# Mutating a nanobody against a DUF4340 domain-containing protein

The starting design was a 115-residue nanobody (VHH), modelled with all three CDR loops touching a DUF4340 domain-containing protein from Anaerolineae. All structures and outcomes described here were computed rather than measured.

Target, possibly a single domain of the protein: MNELIEVTYTSDAGSILPELQWHEEIIVNEDAVTFLRNGKTPDTKVNAGTWNVQTDEKTLQALFSALKNVDCANIKRIEPTDPPDGGGTETYILRFADETTCSLYFDPGTSYENGDFVVKPVQNFMQALAFPPEALNRYID

Starting nanobody: QVQLQESGGGLVQPGGSLRLSCAASGSIVGNYDVGWYRQPPGKQREWVATIFKFGGTLYADSVKGRFAISRDNAKNTVYLQMNDLKPEDTAVYYCNAKGAGQNSWGQGTQVTVSS

Numbering is sequential along each chain, not by an antibody scheme. In CDR1, N31 hydrogen-bonded to target Q123 and Q127, and D33 formed a salt bridge with target R138. In CDR2, F52 lay against target N137, R138 and Y139, while K53 paired with target E90 and hydrogen-bonded to Y9 and S11. Binder F54 sat among target Y9, E24, I26, F35, M126 and F131. Backbone hydrogen bonds linked binder T57 to target N137, and A100 in CDR3 to target E90.

## Trial 1: K98→E

The CDR3 mutation K98→E ranked better than the starting design and was carried forward. The lysine had no stable target contact, and the glutamate only grazed target loop residues G87 and G88. The charge reversal may have improved the local electrostatics, but the contacts alone did not explain the gain.

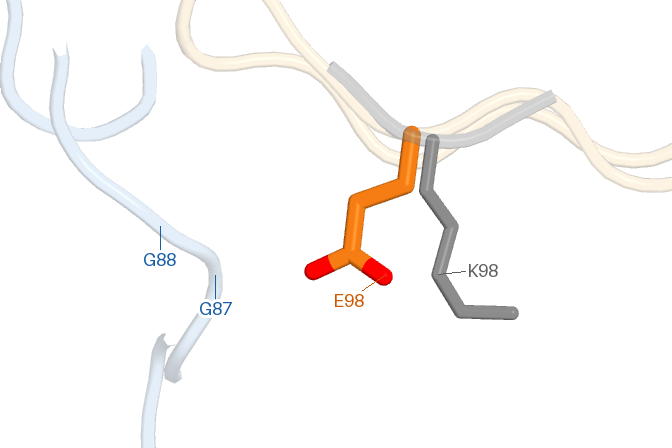
K98→E near target G87 and G88, with the old side chain in gray, the new one in orange and target residues in blue. Throughout, dashed lines are the polar contacts of just the one model drawn; the text follows the consensus of the predictions, so the two can differ.

## Trial 2: L58→A

L58→A in CDR2 left the ranking about the same and was not kept. Alanine gave up the leucine's faint contact with target Y139, while binder E98 gained a hydrogen bond to the backbone of target G88. The leucine's bulk appeared to matter little.

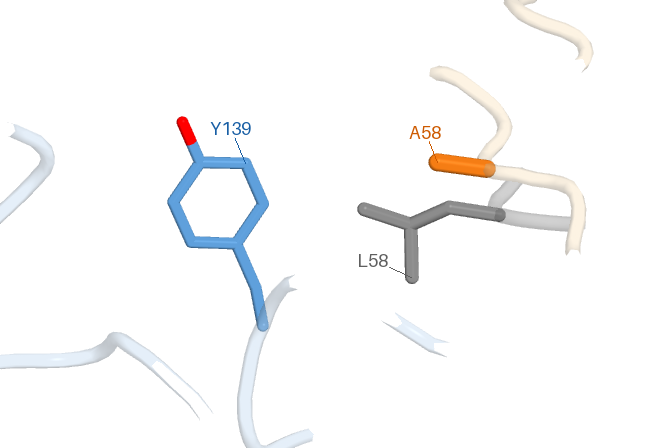
L58→A beside target Y139.

## Trial 3: G56→P

With G56→P in CDR2, the nanobody ranked far worse than the best design so far. Glycine had brushed target L136 and N137, and the proline variant could not be placed reliably. Proline's ring restricts the backbone, so it may have ruled out a loop shape that glycine allowed.

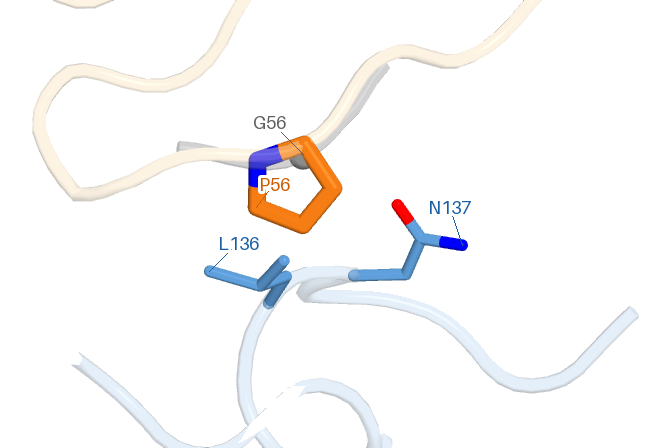
G56→P laid onto the earlier design's pose, with target L136 and N137.

## Trial 4: N31→S

N31→S in CDR1 was computed to be roughly neutral, and asparagine stayed. Serine still rested against target Q123 and hydrogen-bonded to it, but lost the bond to Q127. New packing of binder F54 against target E24, and binder N73 against target Q127, may have compensated.

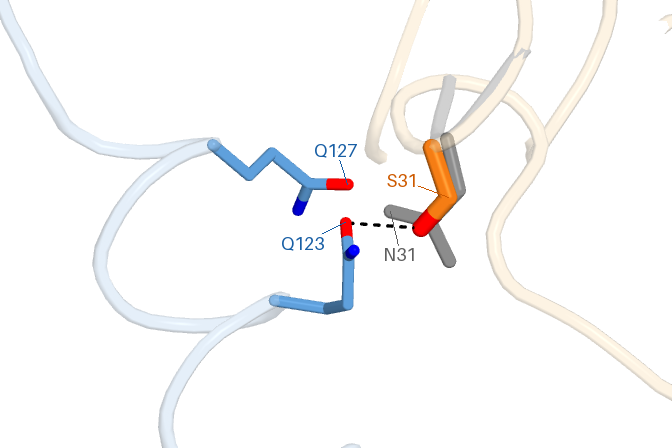
N31→S with target Q123 and Q127.

## Trial 5: F54→Y

The CDR2 mutation F54→Y was computed to be strongly unfavorable. Tyrosine retained the packing against target I26, F35 and F131 but lost that against Y9 and M126, and the pose shifted. This largely nonpolar patch probably had trouble accommodating the added hydroxyl, which needs both room and a polar partner.

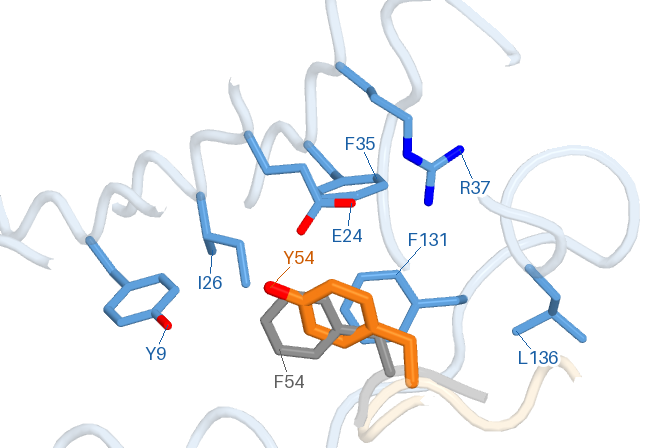
F54→Y among target residues including Y9, I26, F35 and F131.

## Trial 6: D33→Q

D33→Q in CDR1 ranked about level with the best design so far and was not adopted. The salt bridge to target R138 gave way to a glancing contact with target W22, and binder T57 lost its backbone hydrogen bond to target N137. Neither lost interaction seemed essential.

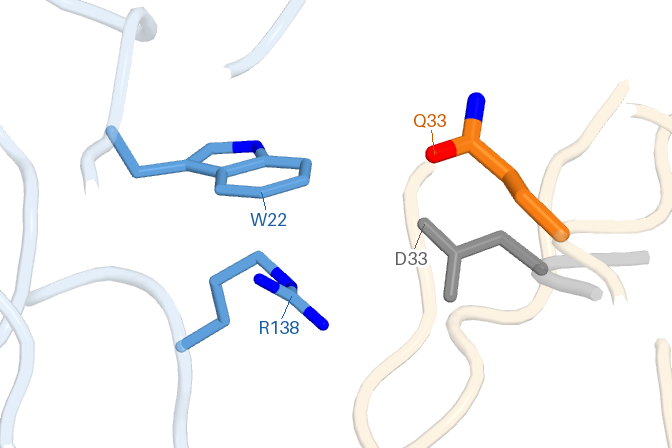
D33→Q with target W22 and R138.

## Trial 7: F54→S

F54→S in CDR2 ranked far worse. Phenylalanine had nestled against target Y9, I26, F35, M126 and F131, whereas the small, polar serine left the binding mode uncertain. Together with the tyrosine result, this suggested that the site needed a side chain both large and nonpolar.

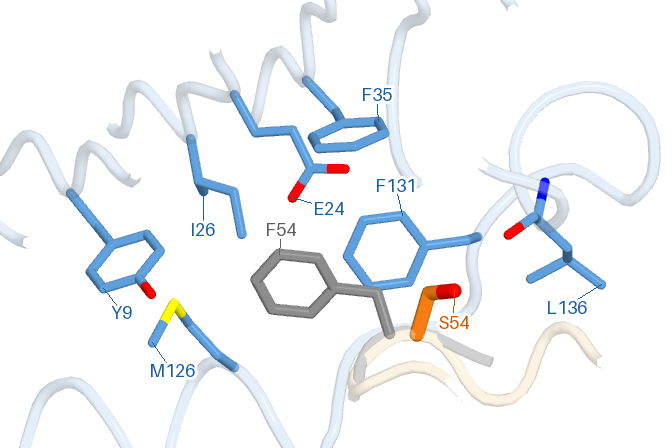
F54→S overlaid on the earlier design's pose, with target residues including Y9, I26, F35, M126 and F131.

## Trial 8: N31→D

The variant carrying N31→D in CDR1 ranked worse. Aspartate still lay against target Q123 and hydrogen-bonded to Q127, but no longer bonded to Q123. Asparagine and serine both made that bond, and both can donate a side-chain hydrogen, which charged aspartate cannot. The missing donor or the added charge could have been responsible.

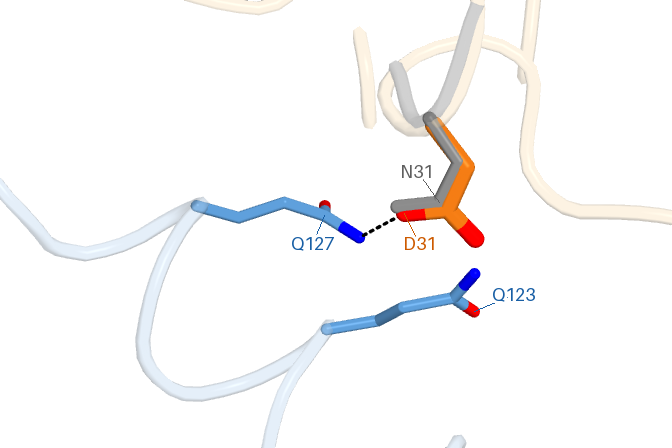
N31→D beside target Q123 and Q127.

## Trial 9: D33→K

Reversing a CDR1 charge with D33→K was computed to be highly unfavorable. Aspartate had paired with target R138, and no dependable pose emerged with lysine. Since neutral glutamine was tolerated, repulsion from the arginine was a likelier cause than loss of the salt bridge.

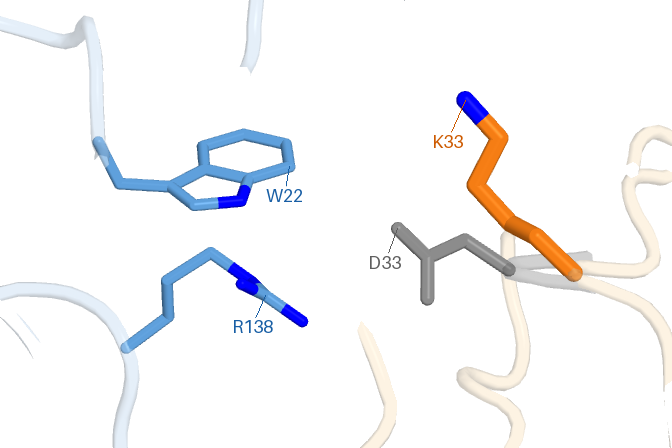
D33→K near target W22 and R138.

## Trial 10: G101→N

G101→N in CDR3 made little difference to the ranking and was not retained. Glycine had skimmed target G88, P108 and G109, while asparagine settled against P108. Binder A100 gained a backbone-to-backbone hydrogen bond with target G88 and packing against T89 and E90, but binder F54 lost its packing against target Y9. These changes may have cancelled out.

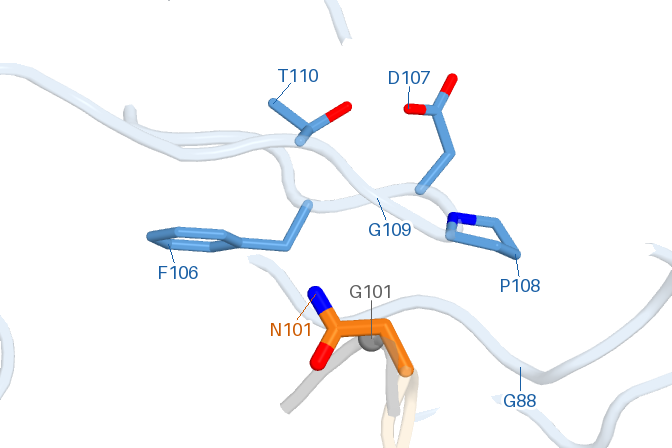
G101→N with target residues including G88, P108 and G109.

## Trial 11: G55→L

The nanobody ranked far worse with G55→L in CDR2. Leucine turned the glycine's light touch on target L136 into fuller packing, but binder T57 lost its backbone hydrogen bond to target N137. That bond had also disappeared with D33→Q at no clear cost, so crowding or loop strain seemed a more plausible explanation.

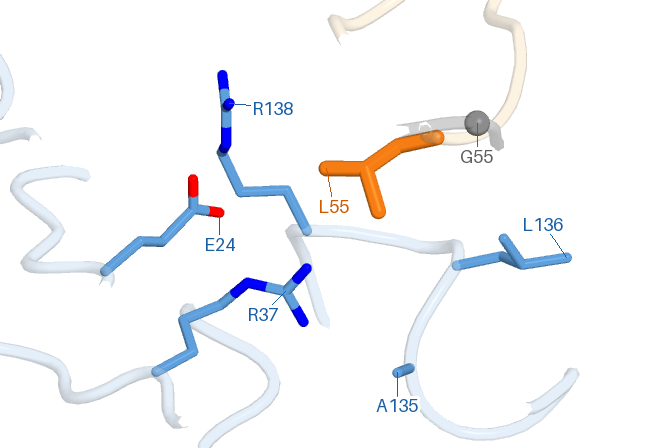
G55→L with target E24, R37, A135, L136 and R138.

## Trial 12: K53→V

K53→V in CDR2 was computed to be very unfavorable. Despite lying near the like-charged target R138, lysine had formed a salt bridge with target E90 and a hydrogen bond to Y9. Valine's short, nonpolar side chain can make neither, which may explain why the variant had no well-defined placement.

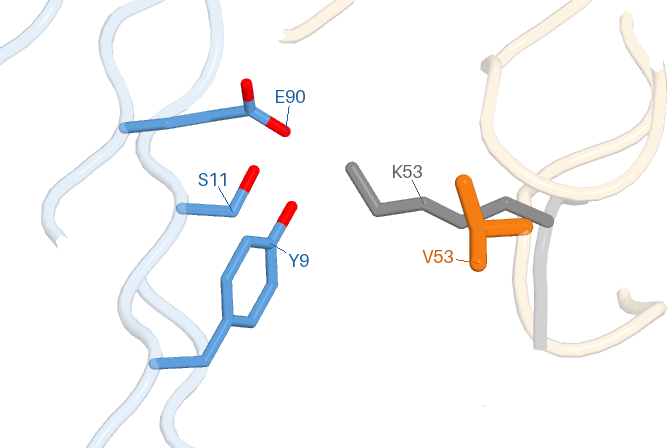
K53→V with target Y9, S11 and E90.

## Trial 13: G56→E

Against the best design so far, G56→E in CDR2 ranked far worse. Glycine had made only slight contact with target L136 and N137, and the glutamate variant could not be positioned with confidence. Similar results for residues as different as proline and glutamate pointed to a need for glycine's small size or backbone freedom.

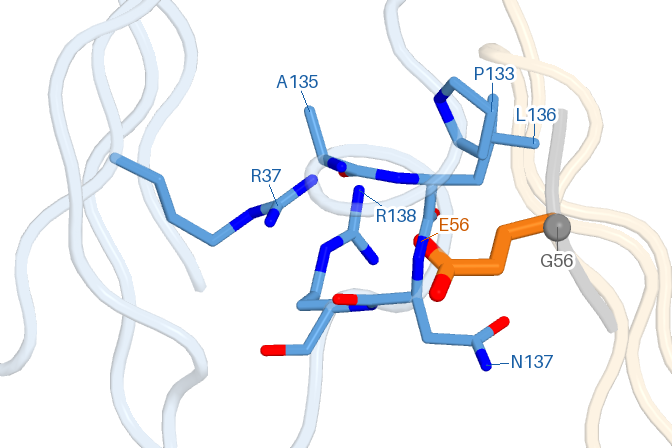
G56→E superimposed on the earlier design's pose, with target residues including L136, N137 and R138.

## Trial 14: I28→S

I28→S in CDR1 was computed to be favorable and joined K98→E in the best design so far. Isoleucine had made no lasting target contact, whereas serine hydrogen-bonded to Q127 on a target helix. The gain plausibly came from offering the glutamine's amide a small polar partner.

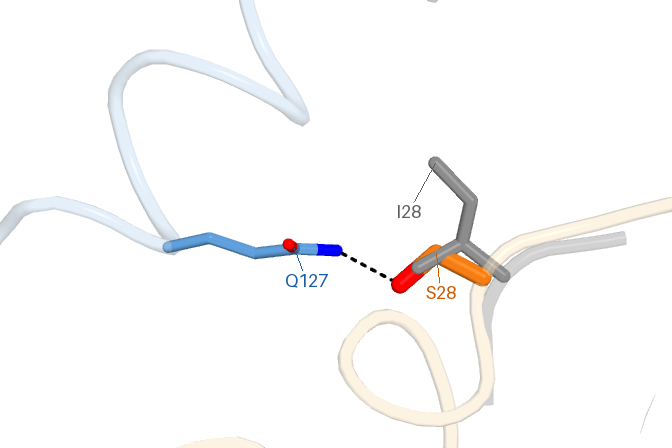
I28→S beside target Q127.

## Trial 15: G55→V

The CDR2 mutation G55→V ranked far worse. Glycine had just reached target L136, and with valine the model found no trustworthy pose. As with leucine, the loop probably could not take a bulky side chain here without distorting.

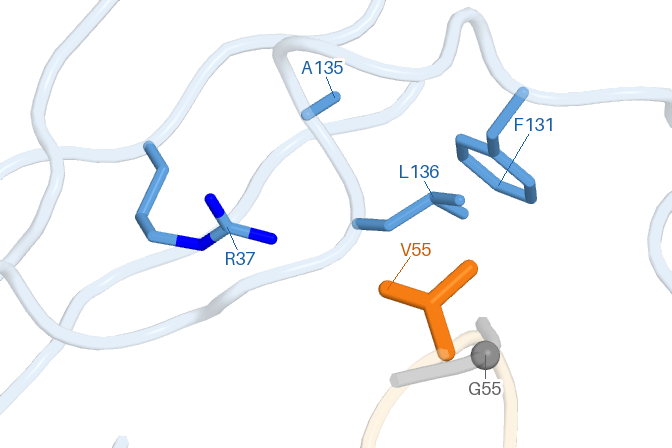
G55→V with target R37, F131, A135 and L136.

## The design with K98→E and I28→S

The best design overall carried K98→E and I28→S. It ranked far better than the start, and its interface was predicted with moderate confidence.

Final nanobody: QVQLQESGGGLVQPGGSLRLSCAASGSSVGNYDVGWYRQPPGKQREWVATIFKFGGTLYADSVKGRFAISRDNAKNTVYLQMNDLKPEDTAVYYCNAEGAGQNSWGQGTQVTVSS

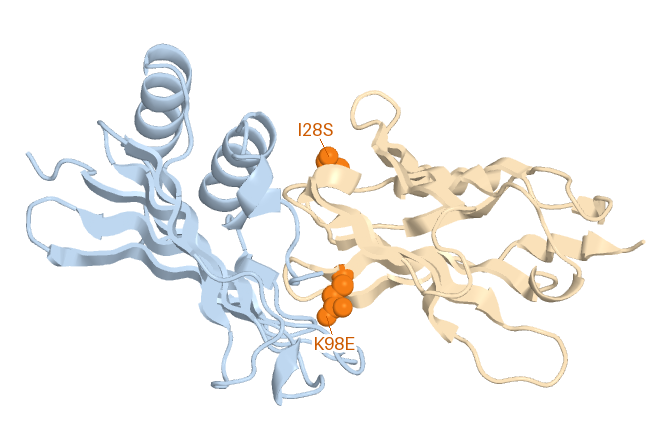
The whole final complex, with the target in pale blue, the binder in pale orange and the side chains from K98→E and I28→S as orange spheres.

## What this target wants from a binder

The predictions favored an interface carried by CDR2. That meant a nonpolar aromatic ring at binder position 54 for the patch around target I26, F35 and F131, a long, positive side chain at binder 53 to reach target E90 and Y9, and glycines at binder 55 and 56. In CDR1, they favored serine at 28 and asparagine or serine at 31, as hydrogen-bond partners for the target helix bearing Q123 and Q127. Binder position 33, near target R138, accepted aspartate or neutral glutamine, and glutamate outranked lysine at binder 98. L58→A and G101→N were tolerated without benefit.

On the binder, the predictions argued against tyrosine or serine at 54, valine at 53, replacing G55 or G56, a positive charge at 33 and a negative charge at 31.